# Nanobody variants against an autophagy-related protein

Target, a eukaryotic autophagy-related protein (possibly one domain of it): MAKSSFKMEHTLERRQAEASHIREKYPDRIPVIVERAEKSGVPEIDKKKYLVPADLTVGQFVYVVRKRIKLGPEKAIFIFVKNILPPTASMMSVIYEEYKDEDGFLYMTYSGENTFGF

Starting nanobody, numbered sequentially rather than by an antibody scheme: EVQLVESGGGVVQPGGSLRLSCVASRIIGDDNAFAWYRQTPGNQRDWLATIVGETSPSYADSVKGRFTVSRDNAKNTVYLQMNSLRPEDTALYYCRDSNNGYWGQGTLVTVSS

Predicted starting complex, target first:
């Protein structure tokens, strides 16, 4: 069973077609699915699907997610790719090529805890 | 939907400084990302720097320590402060709205003795 609600709501064929269309039409954008980790203790994000500019770092994208979930400046948030906390200085384009799903989306999970998967 | 106008380009001697401005046609939000690029004839546009909200800006290795990006949301403006300019910094400089993919028309910087 897929862990992602986006994967549960959409067939692989539809996800592949959408990601391919995005990459063809917007080659400098990264199609990203952002979802809340179970038991995370942080607010649910209002929008899961992002077209992320390739010229952002991971840390800059984390800032965008913080603003979308309206998290107070004193509260921590961690964003994971395949249960790994990517370096904040890494370019999103590099992370995409390394960790993109078979459907062409990059799946990221956010949590208020830095211990994912326990 | 967003129009971007760069200004501040000109001719400067090596070692000199320039500040480029990029004025956006609408209010800049905290989660808007803006980037600076430059282009020499016959080459692709090179990424220089990106800024979003209160995060530390990111820079290409070729300009770290010499260029600084900042923003003034009250004026809907993004700045590129260029110090210690070198002849290889000669290029057409573009501001980009990274979220929406819009480009400005560019402002020319020439570094020559």

All structures and effects described here were predicted by computer, and none was measured.

## CDR2, with CDR3 and CDR1

The first variant made the replacement S58N in CDR2 of the starting design, which had no reliable modelled position on the target and so no contacts to assign to Ser58. The thing to know about S58N is that it left the predicted interaction about where it was. The variant could not be placed either, and the starting design remained the running best.

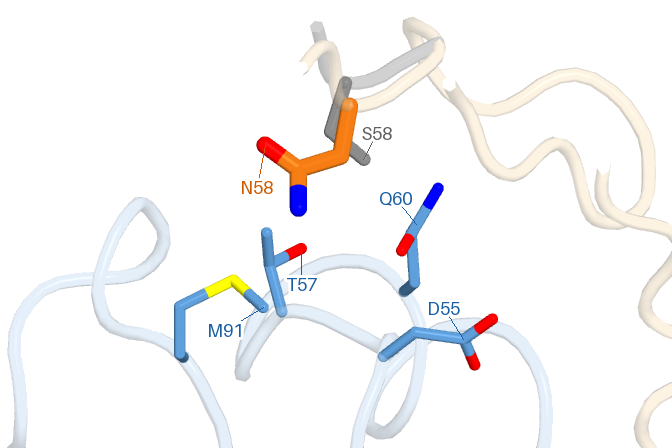
S58N near target Asp55, Thr57, Gln60 and Met91, with the old side chain gray, the new one orange and the target's residues blue. Only one of the repeated predictions is pictured each time, with dashes for its possible hydrogen bonds; the discussion ignores those that don't recur across predictions.

V52I and T55V came together in CDR2, again at residues with no trustworthy contacts. According to the prediction, the pair made the binder better at holding the target, and it became the running best. A defined complex appeared, with binder Ile52 against the target's helical Gln60 and Tyr63, and binder Val55 against that same tyrosine. Both replacements added nonpolar surface, which plausibly suited the aromatic ring, though neither was tested alone here.

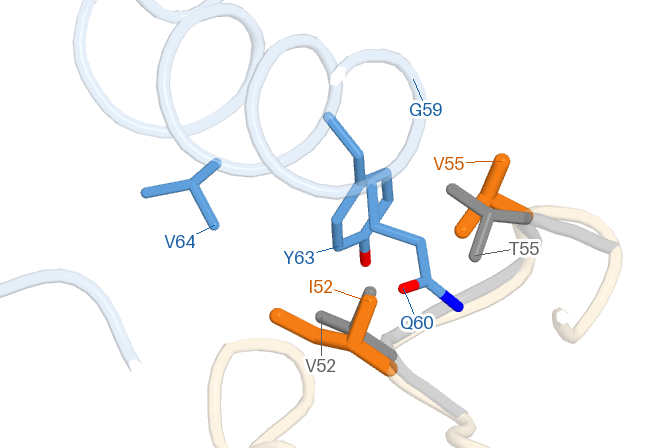
V52I and T55V with target Gly59, Gln60, Tyr63 and Val64.

I52N was paired with N99Q in CDR3. Binder Ile52 had rested on target Gln60 and Tyr63, while Asn99 made a backbone hydrogen bond to target Arg29. My guess from the model is that the pair greatly weakened binding. No dependable complex remained. A polar amide may have been a poor substitute for isoleucine against the helix, but the longer side chain at 99 could also have contributed.

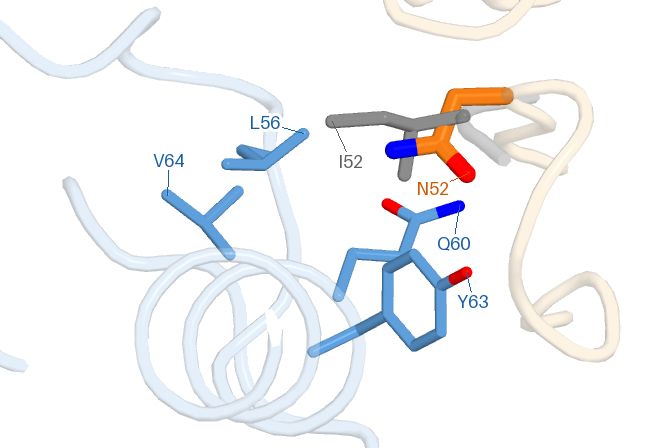
I52N with target Leu56, Gln60, Tyr63 and Val64.

The next variant combined E54R and N99K. Binder Glu54 in CDR2 had only grazed target Tyr63, and Asn99 had its backbone bond to target Arg29. In the model, these replacements rendered the binder far less potent than the running best, and its placement became uncertain. Both added positive charge, and a lysine near target Arg29 might have been repelled, but their effects could not be separated.

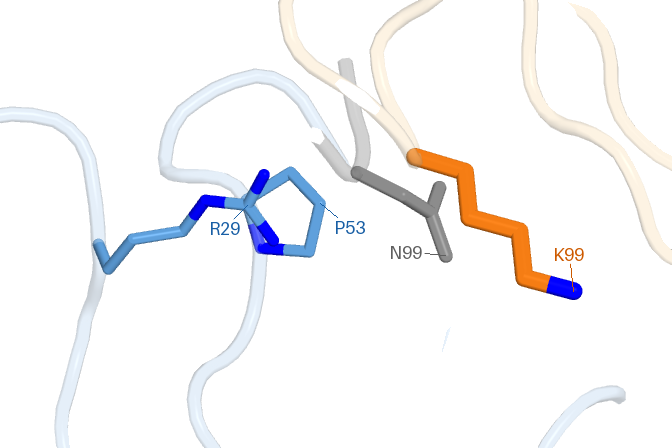
N99K with target Arg29 and Pro53.

D30L in CDR1 came with P57Q in CDR2. Binder Asp30 had formed a salt bridge with target Lys67, and binder Pro57 had brushed target Gln60. Versus the running best, this variant was predicted to be much the weaker binder. It had no convincing position on the target. Losing the acid, losing proline's restraint on the loop, or both could have been responsible.

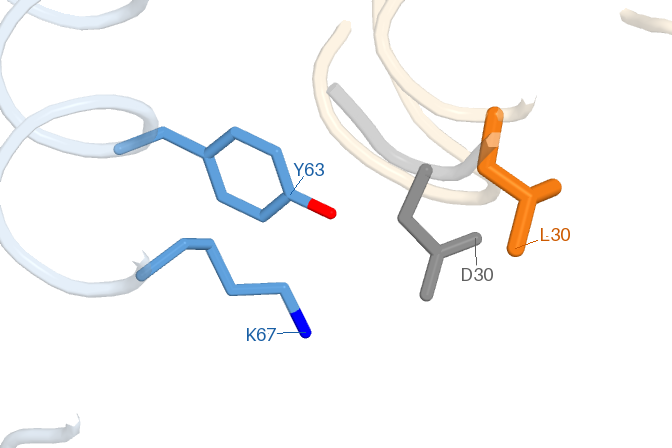
D30L with target Tyr63 and Lys67.

## CDR2 beside the target helix

I52S, on its own, replaced the isoleucine lying against target Gln60 and Tyr63. The thing to know about I52S is that it sharply weakened the predicted interaction. The model no longer settled on a complex. Serine is small and polar, so I inferred that this position needed some hydrocarbon bulk.

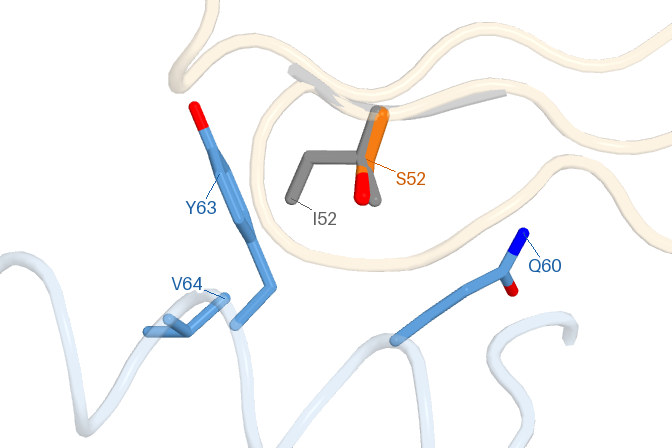
I52S overlaid on the earlier design's pose, with target Gln60, Tyr63 and Val64.

I52F put an aromatic ring in place of the same isoleucine, beside target Gln60 and Tyr63. According to the prediction, it made the binder far worse at holding the target. Again there was no reliable placement. Hydrophobicity alone was evidently not enough, and the space probably suited a compact, branched side chain better than a broad ring.

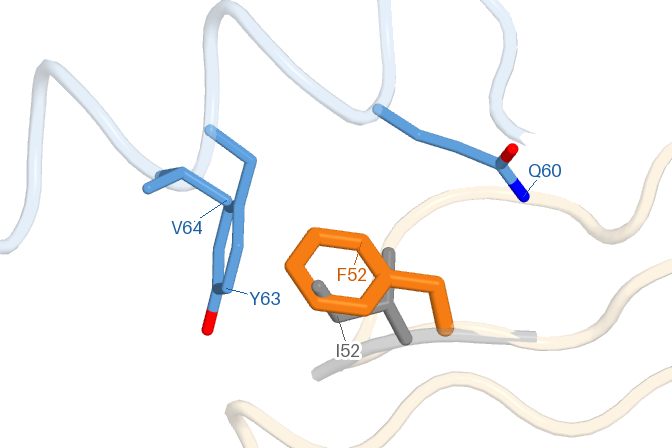
I52F with target Gln60, Tyr63 and Val64.

G53A added a methyl group to a CDR2 glycine that had made only glancing contact with target Tyr63. My guess from the prediction is that it left binding essentially unchanged, and it was not carried forward. Ala53 had no persistent target contact, while binder Ile52 lost its packing on target Tyr63 and binder Ser98 its packing on target Pro53. The loop seemed able to absorb a methyl without profiting from it.

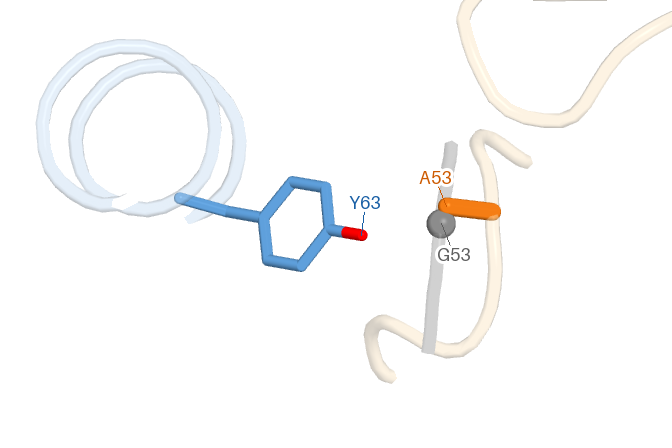
G53A with target Tyr63.

I51L in CDR2 was combined with S98N in CDR3. Binder Ile51 had been in marginal contact with target Gln60, whereas Ser98 sat against target Pro53 and hydrogen-bonded to target Asp55. The pair was predicted to render the binder far less potent than the running best. The complex became ill-defined. Asparagine may have been too large for the serine's niche, or leucine may have shifted the base of CDR2.

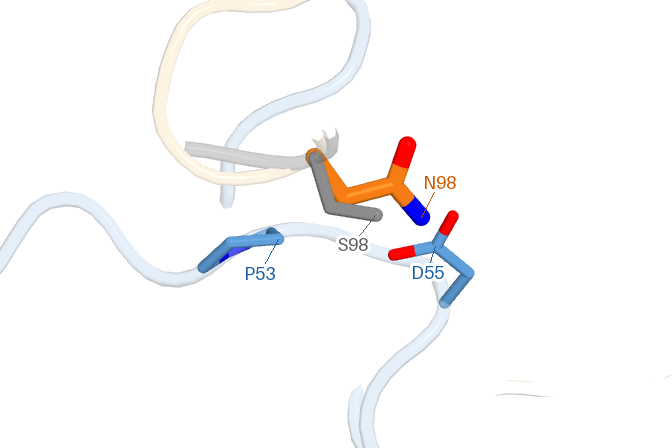
S98N overlaid on the earlier design's pose, with target Pro53 and Asp55.

G53V returned to the binder glycine at the edge of target Tyr63. Versus the running best, the G53V variant was probably a far weaker binder in the model, which could not place it with confidence. Since alanine had been tolerated, valine's branched bulk likely crowded the site or strained the turn.

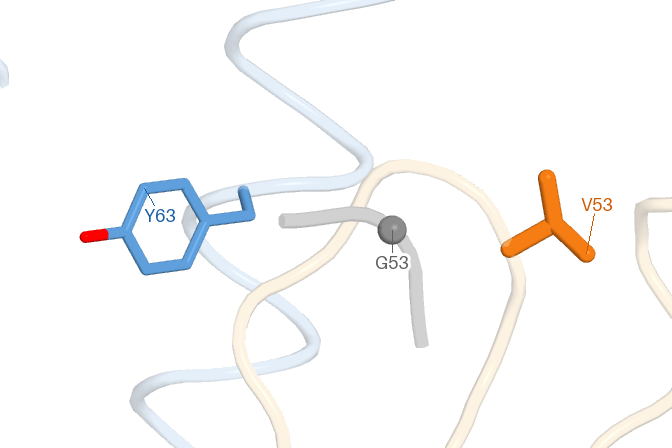
G53V with target Tyr63.

S56P replaced a CDR2 serine that had just reached target Gln60. The thing to know about S56P is that it strengthened the predicted interaction, making this the running best. Binder Pro56 made a backbone hydrogen bond to target Gln60 and lay against target Tyr63, while binder Ile52 gave up its packing on that ring. Proline probably held the loop in a useful shape and offered the tyrosine a nonpolar face.

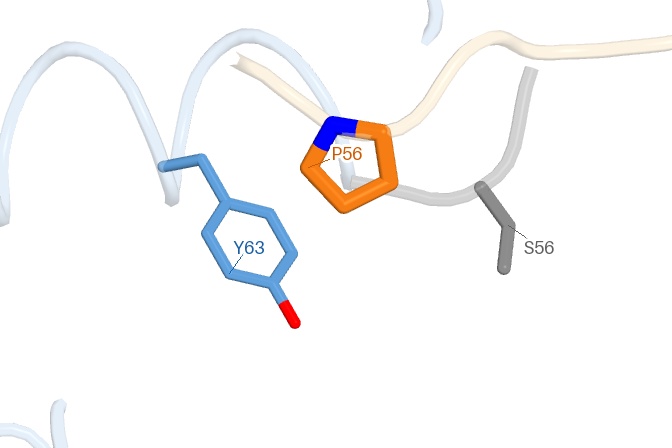
S56P with target Tyr63.

## CDR1 and the CDR2 turn

D30K reversed the charge of binder Asp30, which by then had no lasting target contact. According to the prediction, it made the binder much worse at holding the target. No trustworthy complex was found, a loss the direct contacts did not explain. The earlier salt bridge to target Lys67 suggested that the acid might still have helped at a distance, which would also fit the result of the variant containing D30L.

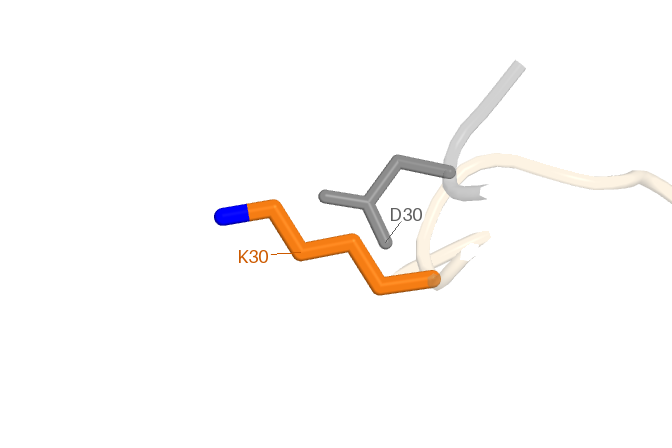
D30K, with no target residue close enough to be drawn.

G29S changed the neighbouring CDR1 glycine, also without a steady target contact. My guess from the model is that it weakened binding. Ser29 found no partner either, and binder Val55 lost the packing it had by then made on target Gln60. The effect looked indirect, perhaps because the loop relied on glycine's backbone freedom.

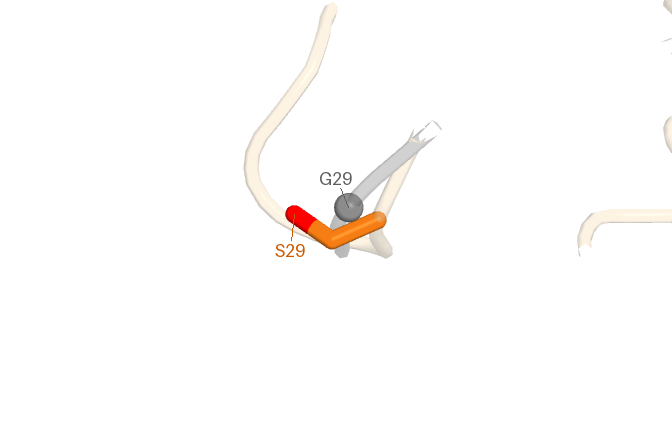
G29S, with the old binder overlaid on the new pose and no target residue near enough to be drawn.

P56K replaced the binder proline that lay on target Tyr63 and bonded through its backbone to target Gln60. The model suggested that it rendered the binder far less potent than the running best. The variant lacked a dependable placement. Serine had supported a complex here, so lysine's length or charge probably did harm beyond the loss of proline's rigidity.

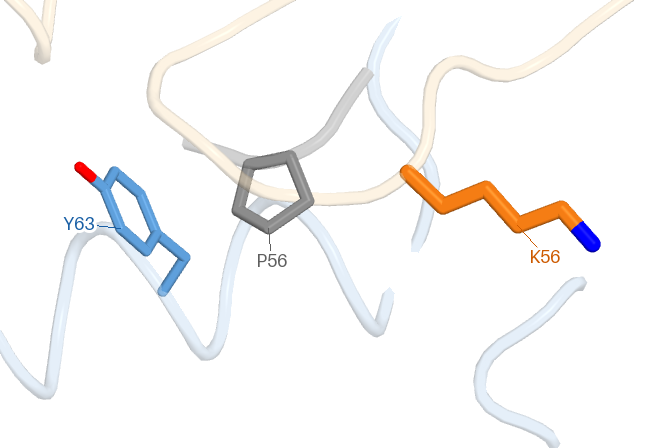
P56K with target Tyr63.

## CDR3 and the flanks of CDR2

R96K exchanged one basic residue for another in CDR3, where Arg96 had formed salt bridges with the target's loop residues Asp28 and Asp55. Versus the running best, the R96K variant was predicted to be the stronger binder, and it took over that role. Lys96 kept both salt bridges, and binder Thr50 gained packing on target Asp55. The smaller charged group may have let the two surfaces settle closer together.

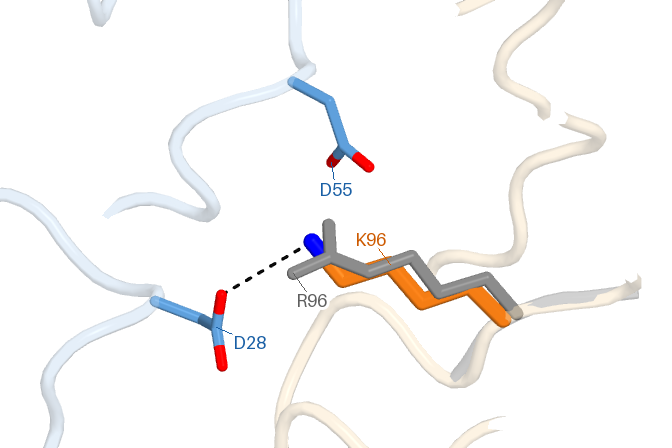
R96K with target Asp28 and Asp55.

N99T altered the binder residue with the backbone hydrogen bond to target Arg29. The thing to know about N99T is that it left the predicted interaction much as it was, so it was not kept. The bond survived, as might be expected of a backbone contact. Elsewhere, binder Thr50 gained packing on target Gln60, and binder Ile52 on target Gln60 and Tyr63. Binder Pro56 lost its contacts with both, and binder Ala33 came off target Pro53. These shifts apparently cancelled out.

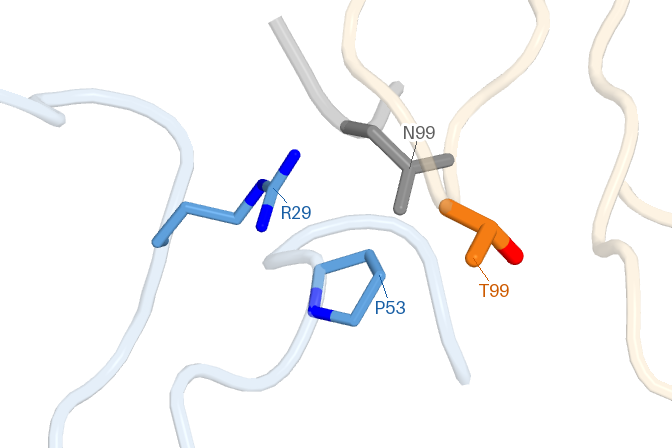
N99T with target Arg29 and Pro53.

S58G removed a CDR2 side chain from a residue that had pressed against target Thr57 and Gln60 and hydrogen-bonded to the latter. According to the prediction, it made the binder better at holding the target, and it became the running best. Gly58 only skimmed those two residues, but the binder's framework Trp47 now packed on target Thr57. Making room for the tryptophan was plausibly worth more than the serine's hydrogen bond.

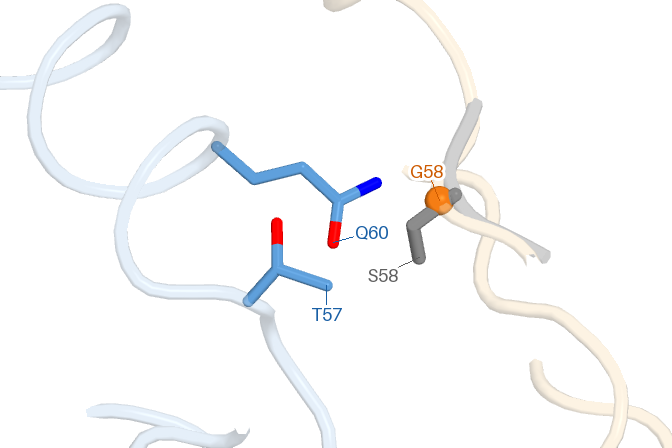
S58G with target Thr57 and Gln60.

N100S shortened a CDR3 residue that had hydrogen-bonded to target Arg29. My guess from the model is that it left binding about the same, and the running best stood. Ser100 lost that bond and made only faint contact with target Asp28, suggesting that the bond contributed little.

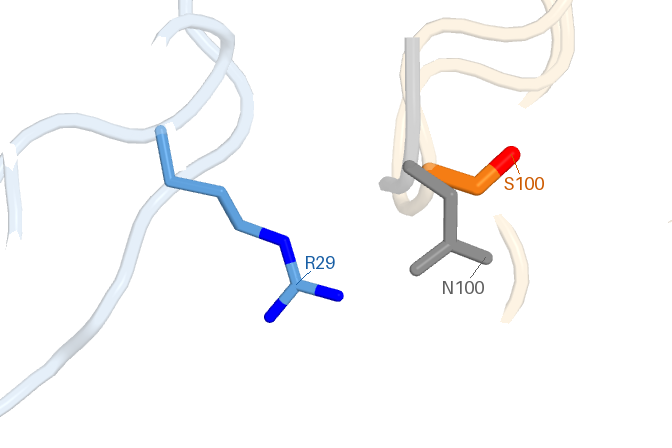
N100S with target Arg29.

I52V restored the binder's original valine, at a point when Ile52 merely brushed target Gln60. The prediction left the binder about as potent as the running best, which was retained. Val52 lightly touched target Leu56. Either branched side chain seemed adequate in this setting. That hinted that T55V mattered in the early pair, although the intervening replacements prevented a firm conclusion.

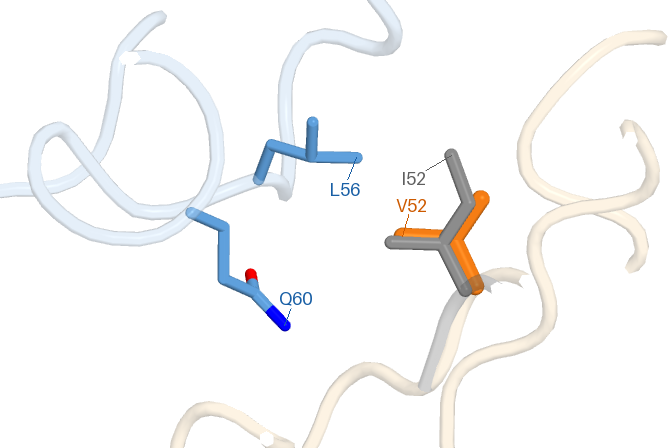
I52V with target Leu56 and Gln60.

## The whole interface

The best design overall carried V52I, T55V, S56P, S58G and R96K. It had a confidently modelled interface and was predicted to bind far better than the start.

Final sequence: EVQLVESGGGVVQPGGSLRLSCVASRIIGDDNAFAWYRQTPGNQRDWLATIIGEVPPGYADSVKGRFTVSRDNAKNTVYLQMNSLRPEDTALYYCKDSNNGYWGQGTLVTVSS

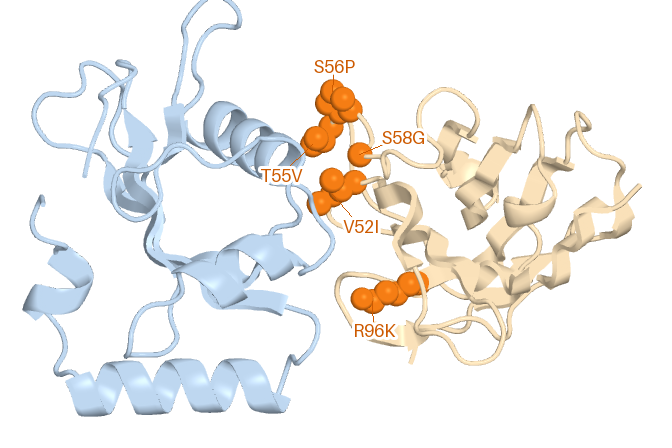
The whole final complex, with the target pale blue, the binder pale orange and the side chains that differ from the start as orange spheres.

The predictions favored compact nonpolar residues against the target's helical Gln60 and Tyr63. Binder Val55 packed on both, and binder Pro56 covered the tyrosine while bonding through its backbone to the glutamine. Binder position 52 suited isoleucine or valine, and position 53 glycine or alanine. Glycine was preferred to serine at binder position 58, with framework Trp47 lying on target Thr57 and Met91.

The target's Asp55 was the polar centre. It was favorably paired with binder Lys96, which also bridged to target Asp28, and it hydrogen-bonded to binder Tyr37, Ser98 and, through its backbone, Thr50. Binder Thr50 also contacted target Leu56 and Gln60, and binder Ala33 rested on target Pro53, though these supporting residues were not varied. Binder Asn99 and Asn100 bonded to target Arg29 but tolerated threonine and serine, respectively.

On the binder, the predictions argued against serine or phenylalanine at 52, valine at 53 and lysine at 56. They also favored keeping Gly29 and Asp30 in CDR1, even though neither held a steady contact with the target.